# Mutating a minibinder against a bacterial YjbQ family protein

The target is a bacterial YjbQ family protein.

Target sequence: MKVHHARIAVRTRGRGFTEVTGEVAAAVAASGVRDGLAVLFSTHTSCSLCIQENADPSARRDMERFLEDLAPEGDPRWTHTAEGPEDSPSHLRSLVTRTSETVPVVAGALALGTWQGIFLCEHRARPRERTLLLTVTGV

Starting binder sequence: NRRVLPDGSEEFDAVYTLPSGREAPFRVIVYFGPDAKDPSRMVPKRRLEFNEDGRLIVESLHSD

The two are predicted to dock like this:
Amino acid sequence: MKVHHARIAVRTRGRGFTEVTGEVAAAVAASGVRDGLAVLFSTHTSCSLCIQENADPSARRDMERFLEDLAPEGDPRWTHTAEGPEDSPSHLRSLVTRTSETVPVVAGALALGTWQGIFLCEHRARPRERTLLLTVTGV
Amino acid sequence: NRRVLPDGSEEFDAVYTLPSGREAPFRVIVYFGPDAKDPSRMVPKRRLEFNEDGRLIVESLHSD
């Protein structure tokens, strides 16, 4: 049984989706794990993870619009305002996405479908440095 | 394409290859150190990955 840990640094450009599939895949290959699990974990509460369609930018634009409509900045329903108008929306958007993503490792590779990418979802308006933790475990 | 650097670390170029066929190049540096169980053996201890701009994007720590 092997356990391999990595940290992945992501520089985001504000609200949007940053694909990290390649970084995760390379770390899986470096782990030497043939069959097991890759667990990706976001260490922040104002960004999150998802596995989504990776081929057409319009899909990501639609997802960004959906999140904006779901948790608008400045909505009077958000009463946590001490940190400014974008703080509560960033946490709410994180709430409806994933803090972690688990992907099977099969034959030394992530078992993603051709059209699946692993994305970091940035919910803050300004560029940020984000850290993801990866654990790969198995045989 | 593996090179041994003056400090004993190893450097090589790699690519991310996704199921869709997309590729992106990156550079790897592996640092070695004594095995905790057999100090006469040098084993990987740390792995760094850099993008095309030279920015560190992944750090892995190898234990044991």

All structures and outcomes here are computed predictions, plausible but untested by experiment.

## Round 1: R22Y and V58R

The binder's Arg22, on strand 3, forms a salt bridge with target Glu19, while its Val58, on strand 5, rests against target Ile8 and Glu23. Together, R22Y and V58R are predicted to impair binding, so the starting design remains the baseline. The variant has no reliable placement on the target. Losing the charge pair could be responsible, as could crowding a long arginine into the valine's space.

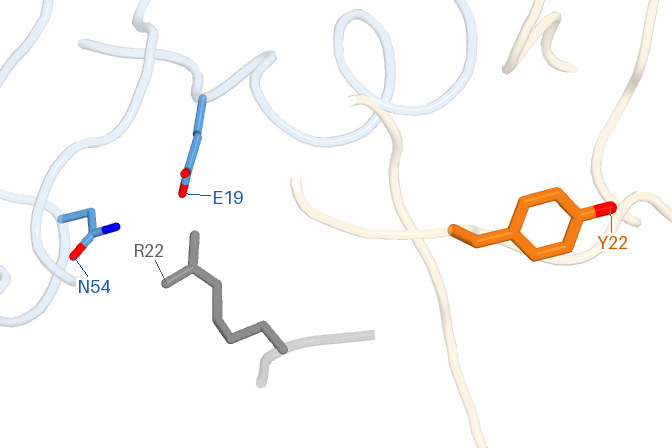
R22Y overlaid on the baseline's pose, with the old side chain in gray, the new one in orange, and target Glu19 and Asn54 in blue. Throughout, dashed lines are the polar contacts of just the one model drawn; the text follows the consensus of the predictions, so the two can differ.

## Round 2: L18V

L18V shortens a leucine on binder strand 2 that leans on Thr21 in a target helix. The variant is predicted to bind more weakly and is dropped. Its bound position is uncertain, but valine may simply lack the reach to meet the helix.

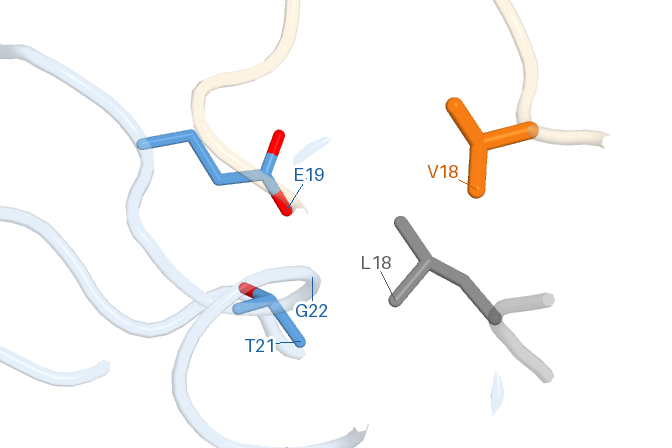
L18V overlaid on the baseline's pose, near target Glu19, Thr21 and Gly22.

## Round 3: L61W and H62W

L61W and H62W place neighboring tryptophans on binder strand 5, where Leu61 only grazes target His5 and His62 has no lasting partner. The result is a large predicted gain, and this variant becomes the baseline.

Trp61 makes backbone hydrogen bonds to target His4 and His5 and lies along His5, Ala6 and Arg7, while Trp62 meets target His4. Nearby, binder Ser60 gains a hydrogen bond to that same His4, and binder Ser63 pairs its backbone with target Val3. The broad rings probably help extend the pairing between binder and target strands, though neither mutation can be credited alone.

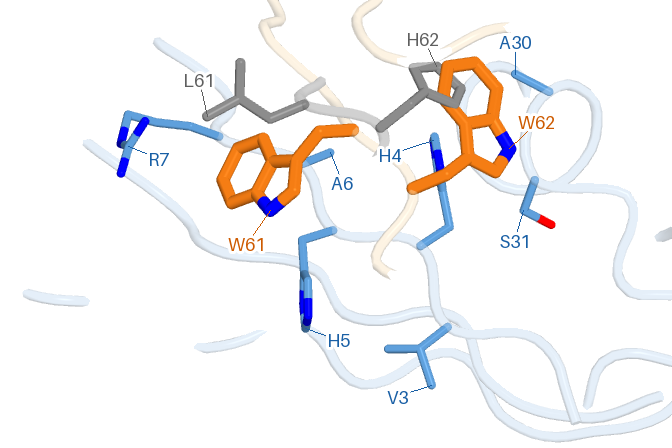
L61W and H62W with target Val3 through Arg7, Ala30 and Ser31.

## Round 4: W62Y

The binder's Trp62 sits against target His4, and W62Y gives it a smaller ring bearing a hydroxyl. This is expected to hurt, so tryptophan stays. Tyr62 still touches His4 and adds a hydrogen bond to the backbone of target Ala30, and binder Arg55 gains a salt bridge with target Glu129. However, binder Ser60 and Ser63 lose their hydrogen bonds to target His4 and His5, respectively. The larger ring may seat this end of the strand better.

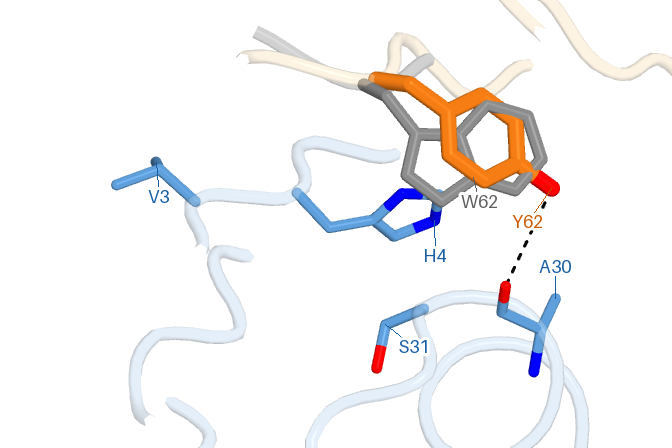
W62Y with target Val3, His4, Ala30 and Ser31.

## Round 5: W61N

W61N puts a small polar side chain in place of the binder tryptophan that covers target His5, Ala6 and Arg7. Binding is predicted to diminish sharply, and Trp61 is kept. No dependable complex emerges. Asparagine could in principle make the same backbone bonds, which suggests that the tryptophan's broad surface helps hold them in place.

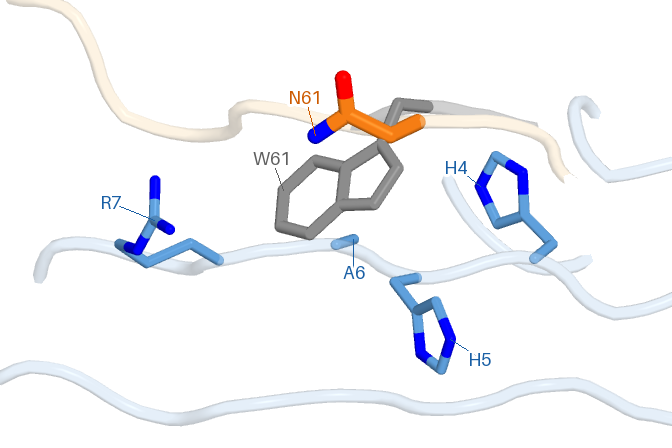
W61N with target His4, His5, Ala6 and Arg7.

## Round 6: E59Q

Glu59, on binder strand 5, holds target Arg7 through both a backbone hydrogen bond and a salt bridge, and E59Q removes its charge. Predicted binding is about the same, and the baseline stands. The backbone bond survives, while the salt bridge and the contact between binder Trp61 and Arg7 disappear. The charge pair seems to add little, perhaps because water competes for it.

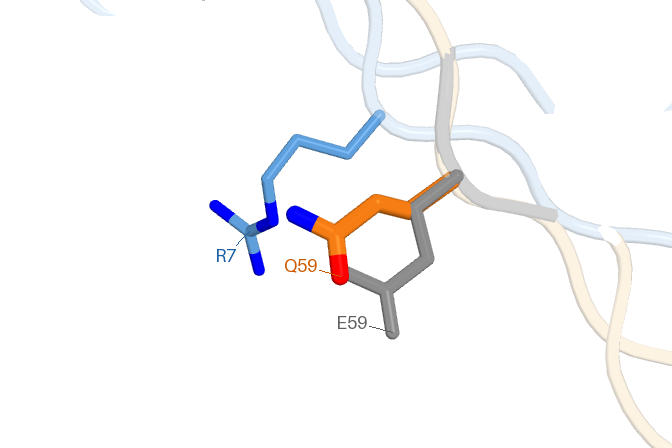
E59Q beside target Arg7.

## Round 7: I57P and D64P

I57P replaces a residue on binder strand 5 whose backbone pairs with target Ala9, and D64P replaces the binder's terminal residue, which has no regular contact. The pair brings a large predicted loss and is discarded. The binder no longer settles into a convincing position. Proline lacks an amide hydrogen and fits poorly within a strand, so I57P is the likelier cause, although it is not tested alone.

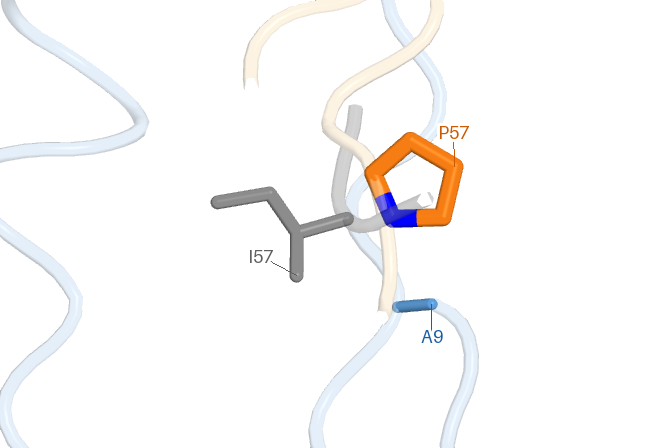
I57P beside target Ala9.

## Round 8: Y16W

Tyr16, on binder strand 2, lies across Gly22, Glu23 and Ala26 of the target helix. Enlarging it with Y16W is predicted to impair binding, and tyrosine remains. Trp16 manages only a glancing contact with Glu23. The bulkier ring probably cannot fit as closely between the binder's sheet and the helix.

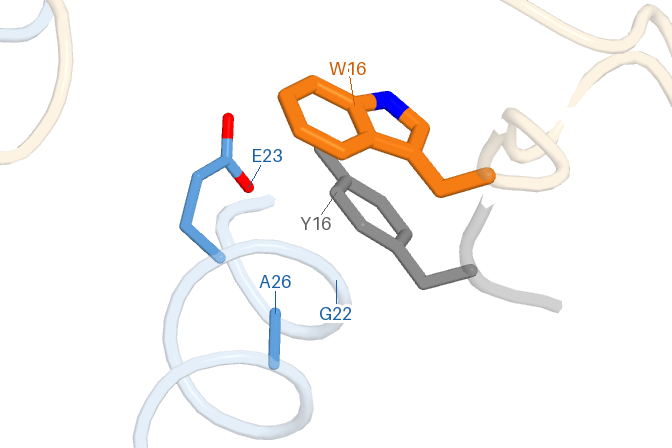
Y16W with target Gly22, Glu23 and Ala26.

## Round 9: R47F

R47F swaps a charged side chain for an aromatic one on binder strand 4, where Arg47 touches target Ala30. The variant is predicted to bind more tightly and takes over as the baseline.

Phe47 keeps the Ala30 contact, and a nonpolar ring plausibly suits that methyl group better than arginine does. Other contacts shift as well. Binder Tyr16 leaves target Gly22 and Glu23 and reaches Ala29, binder Phe26 picks up target Gly22, and binder Pro19 meets target Leu112. Some of the benefit may come from this resettling.

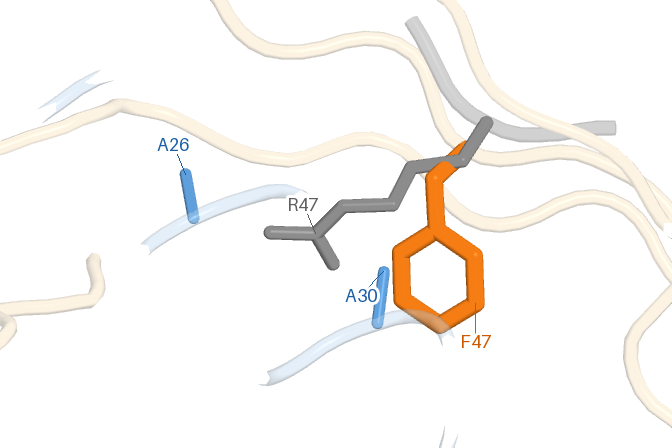
R47F with target Ala26 and Ala30.

## Round 10: P19K and R55Q

P19K and R55Q alter two binder loops. Pro19 rests on target Leu112, and Arg55 lies against target Arg11 despite their shared positive charge. The combination is expected to hurt badly, and neither mutation is kept.

Lys19 touches target Leu112 and Thr114 and hydrogen bonds to the Leu112 backbone, while Gln55 stays against Arg11. Meanwhile, binder Tyr16 loses target Ala26 and Ala29, and binder Leu18 loses target Gly22. Removing the rigid proline may loosen strand 2 from the helix, but the two mutations' effects cannot be separated.

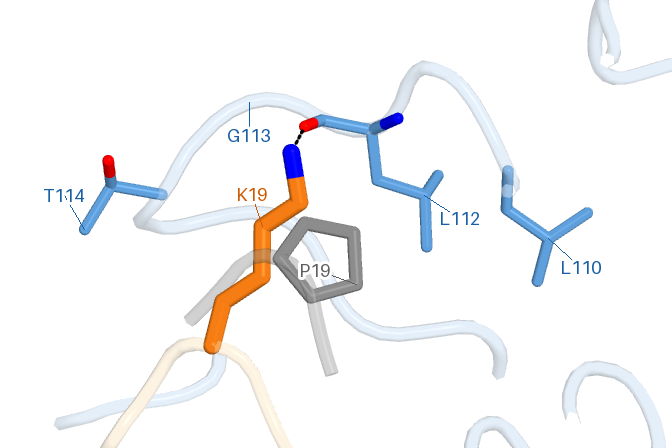
P19K with target Leu110, Leu112, Gly113 and Thr114.

## Round 11: F26Y and R55A

F26Y adds a hydroxyl to the ring on binder strand 3 that covers target Gly22, Glu23 and Ala26, and R55A trims the binder arginine beside target Arg11. This is a predicted loss, so the baseline is unchanged.

Tyr26 retains only Ala26, and Ala55 has no persistent contact. Among other shifts, binder Leu18 and Val58 lose target Gly22 and Ile8, respectively. The hydroxyl may be awkward against the helix, or the arginine's contact may be worth more than its repulsion costs.

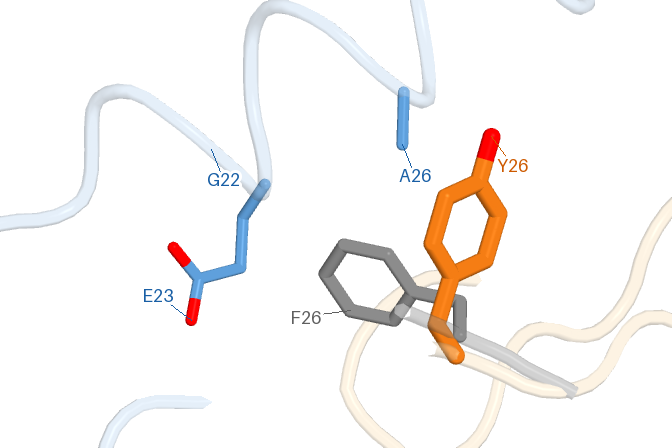
F26Y with target Gly22, Glu23 and Ala26.

## Round 12: I57V

The binder's Ile57 pairs its backbone with target Ala9 and touches target Glu23. I57V, which removes a single carbon, is predicted to improve binding and is carried forward. Val57 keeps both interactions, and binder Val58 loses touch with target Ile8, so the contacts do not explain the gain.

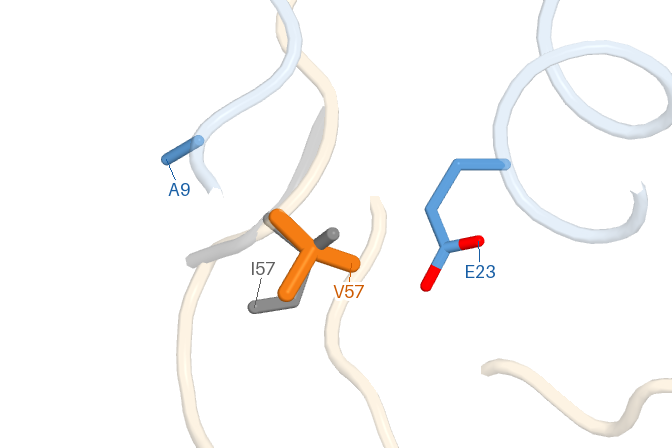
I57V with target Ala9 and Glu23.

## Round 13: S60D

Ser60, on binder strand 5, hydrogen bonds to target His4 and nestles against His4 and Ala6. S60D is predicted to impair binding severely, and serine stays. Asp60 keeps the hydrogen bond but trades Ala6 for target Ala27, while binder Trp62 and Ser63 even gain hydrogen bonds to the target. The likely cost is burying a carboxylate in the narrow space between the target's strand and helix.

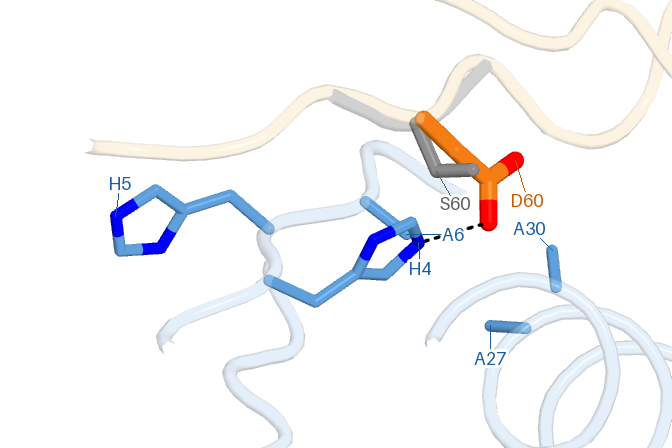
S60D with target His4, His5, Ala6, Ala27 and Ala30.

## Round 14: Y16V

Y16V removes the ring from binder Tyr16, which now contacts target Ala26 and Ala29. No real change in binding is predicted, and the baseline keeps tyrosine. Val16 touches target Ala25 and Ala26. Taken with Y16W, this suggests that staying against the helix near Ala26 matters more than being aromatic.

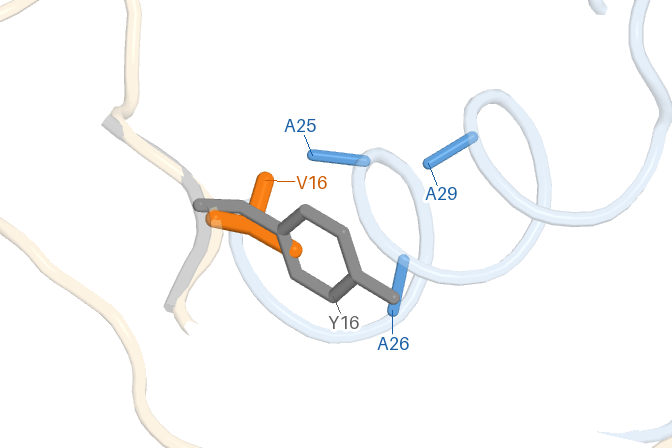
Y16V with target Ala25, Ala26 and Ala29.

## Round 15: E49I

Glu49, on binder strand 4, touches target Ala26, and E49I makes it nonpolar. The mutation is expected neither to help nor to hurt and is not adopted. Ile49 makes the same contact, so the glutamate's carbon stem may already supply what this alanine needs.

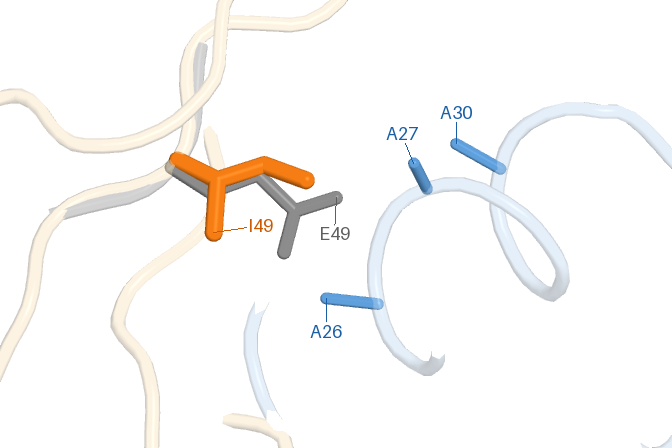
E49I with target Ala26, Ala27 and Ala30.

## Round 16: E59V

E59V puts a strand-favoring valine in place of the binder glutamate paired with target Arg7. Predicted binding holds level, and Glu59 remains. Val59 gives up the salt bridge and preserves the backbone hydrogen bond, again pointing to the main chain as the useful part of this position.

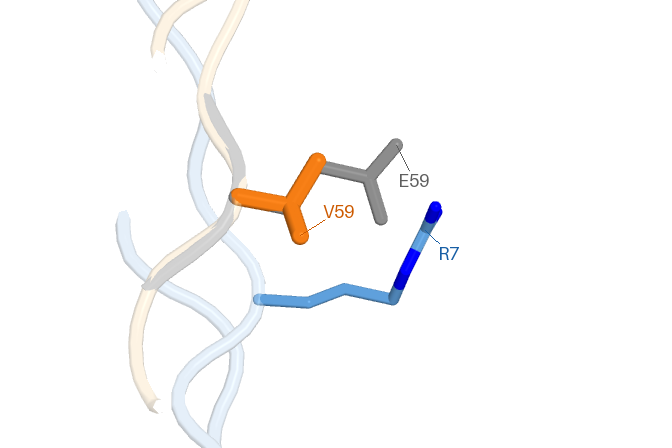
E59V beside target Arg7.

## Round 17: E49F and S63V

E49F changes the binder glutamate next to target Ala26, and S63V changes the binder loop serine that touches target Val3 and pairs with its backbone. Together they leave predicted binding essentially unchanged, and neither is retained. Phe49 reaches target Ala30 as well as Ala26, and Val63 adds target His5 while still holding Val3. The added contacts may be too peripheral to matter, or opposing effects may cancel.

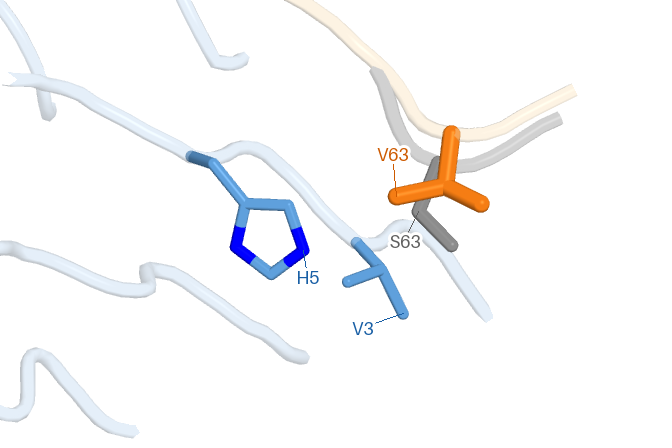
S63V with target Val3 and His5.

## Round 18: S60E

S60E introduces a long acidic side chain where binder Ser60 fits against target His4 and Ala6. This variant is predicted to bind far more weakly and is set aside. It has no trustworthy bound arrangement to inspect. As with aspartate, the site probably cannot accommodate the extra size, the charge, or both.

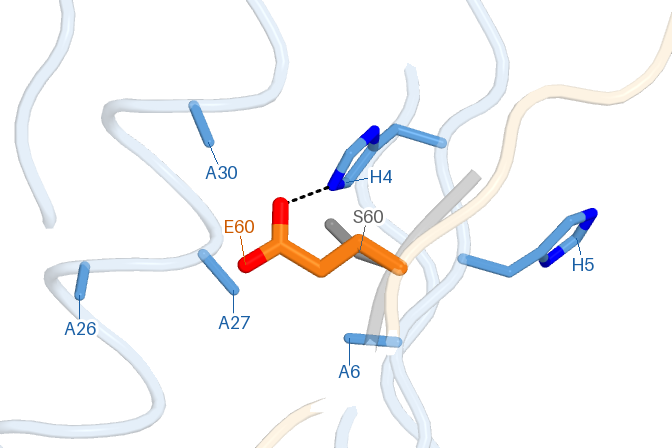
S60E with target His4, His5, Ala6, Ala26, Ala27 and Ala30.

## Round 19: E59Q

E59Q again neutralizes the binder glutamate facing target Arg7, now in a baseline carrying Phe47 and Val57. The predicted effect is negligible, and the baseline stays. Gln59 keeps the backbone bond without the salt bridge, supporting the view that the charge is dispensable.

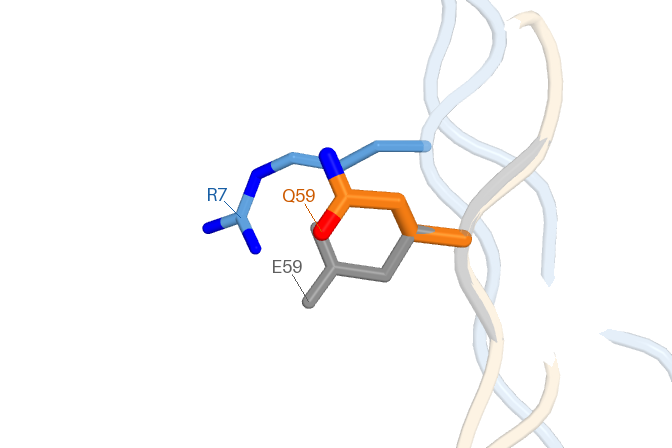
E59Q with target Arg7.

## What this target wants from a binder

The best design carries R47F, I57V, L61W and H62W. It has a confidently modelled interface and is predicted to bind far more tightly than the start.

Final binder sequence: NRRVLPDGSEEFDAVYTLPSGREAPFRVIVYFGPDAKDPSRMVPKRFLEFNEDGRLVVESWWSD

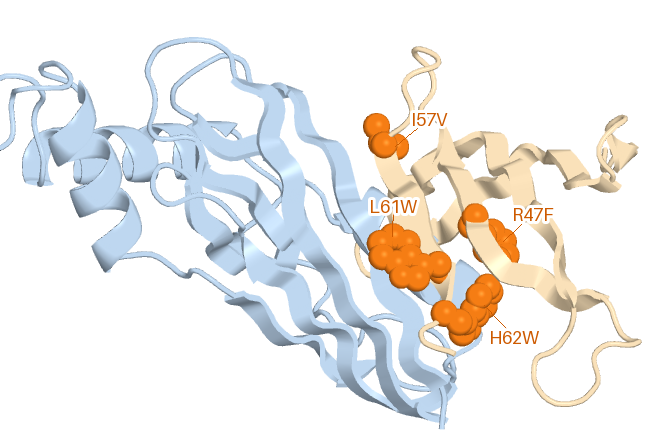
The whole final complex, with the target in pale blue, the binder in pale orange, and side chains that differ from the start as orange spheres.

The predictions favor a binder that extends the target's sheet, with binder positions 57, 59, 61 and 63 pairing their backbones with target Ala9, Arg7, His5 and Val3. Along this stretch of the binder, they prefer valine to isoleucine at 57, a small neutral serine at 60, and tryptophans at 61 and 62. Position 59 accepts glutamate, glutamine or valine about equally.

Against the target helix, they favor well-fitted nonpolar surfaces. Binder Phe47 meets target Ala30, binder Leu18 reaches target Thr21 and Gly22, and binder Phe26 covers target Gly22, Glu23 and Ala26. Tyrosine or valine serves at binder position 16, and extra hydrophobicity at 49 brings no evident benefit.

The predictions argue against acids at binder position 60, asparagine at 61, tyrosine at 62, tryptophan at 16 and valine at 18. On the weaker evidence of paired mutations, they also favor keeping proline out of the pairing strand and leaving the binder's Pro19, Arg22, Phe26, Arg55 and Val58 in place.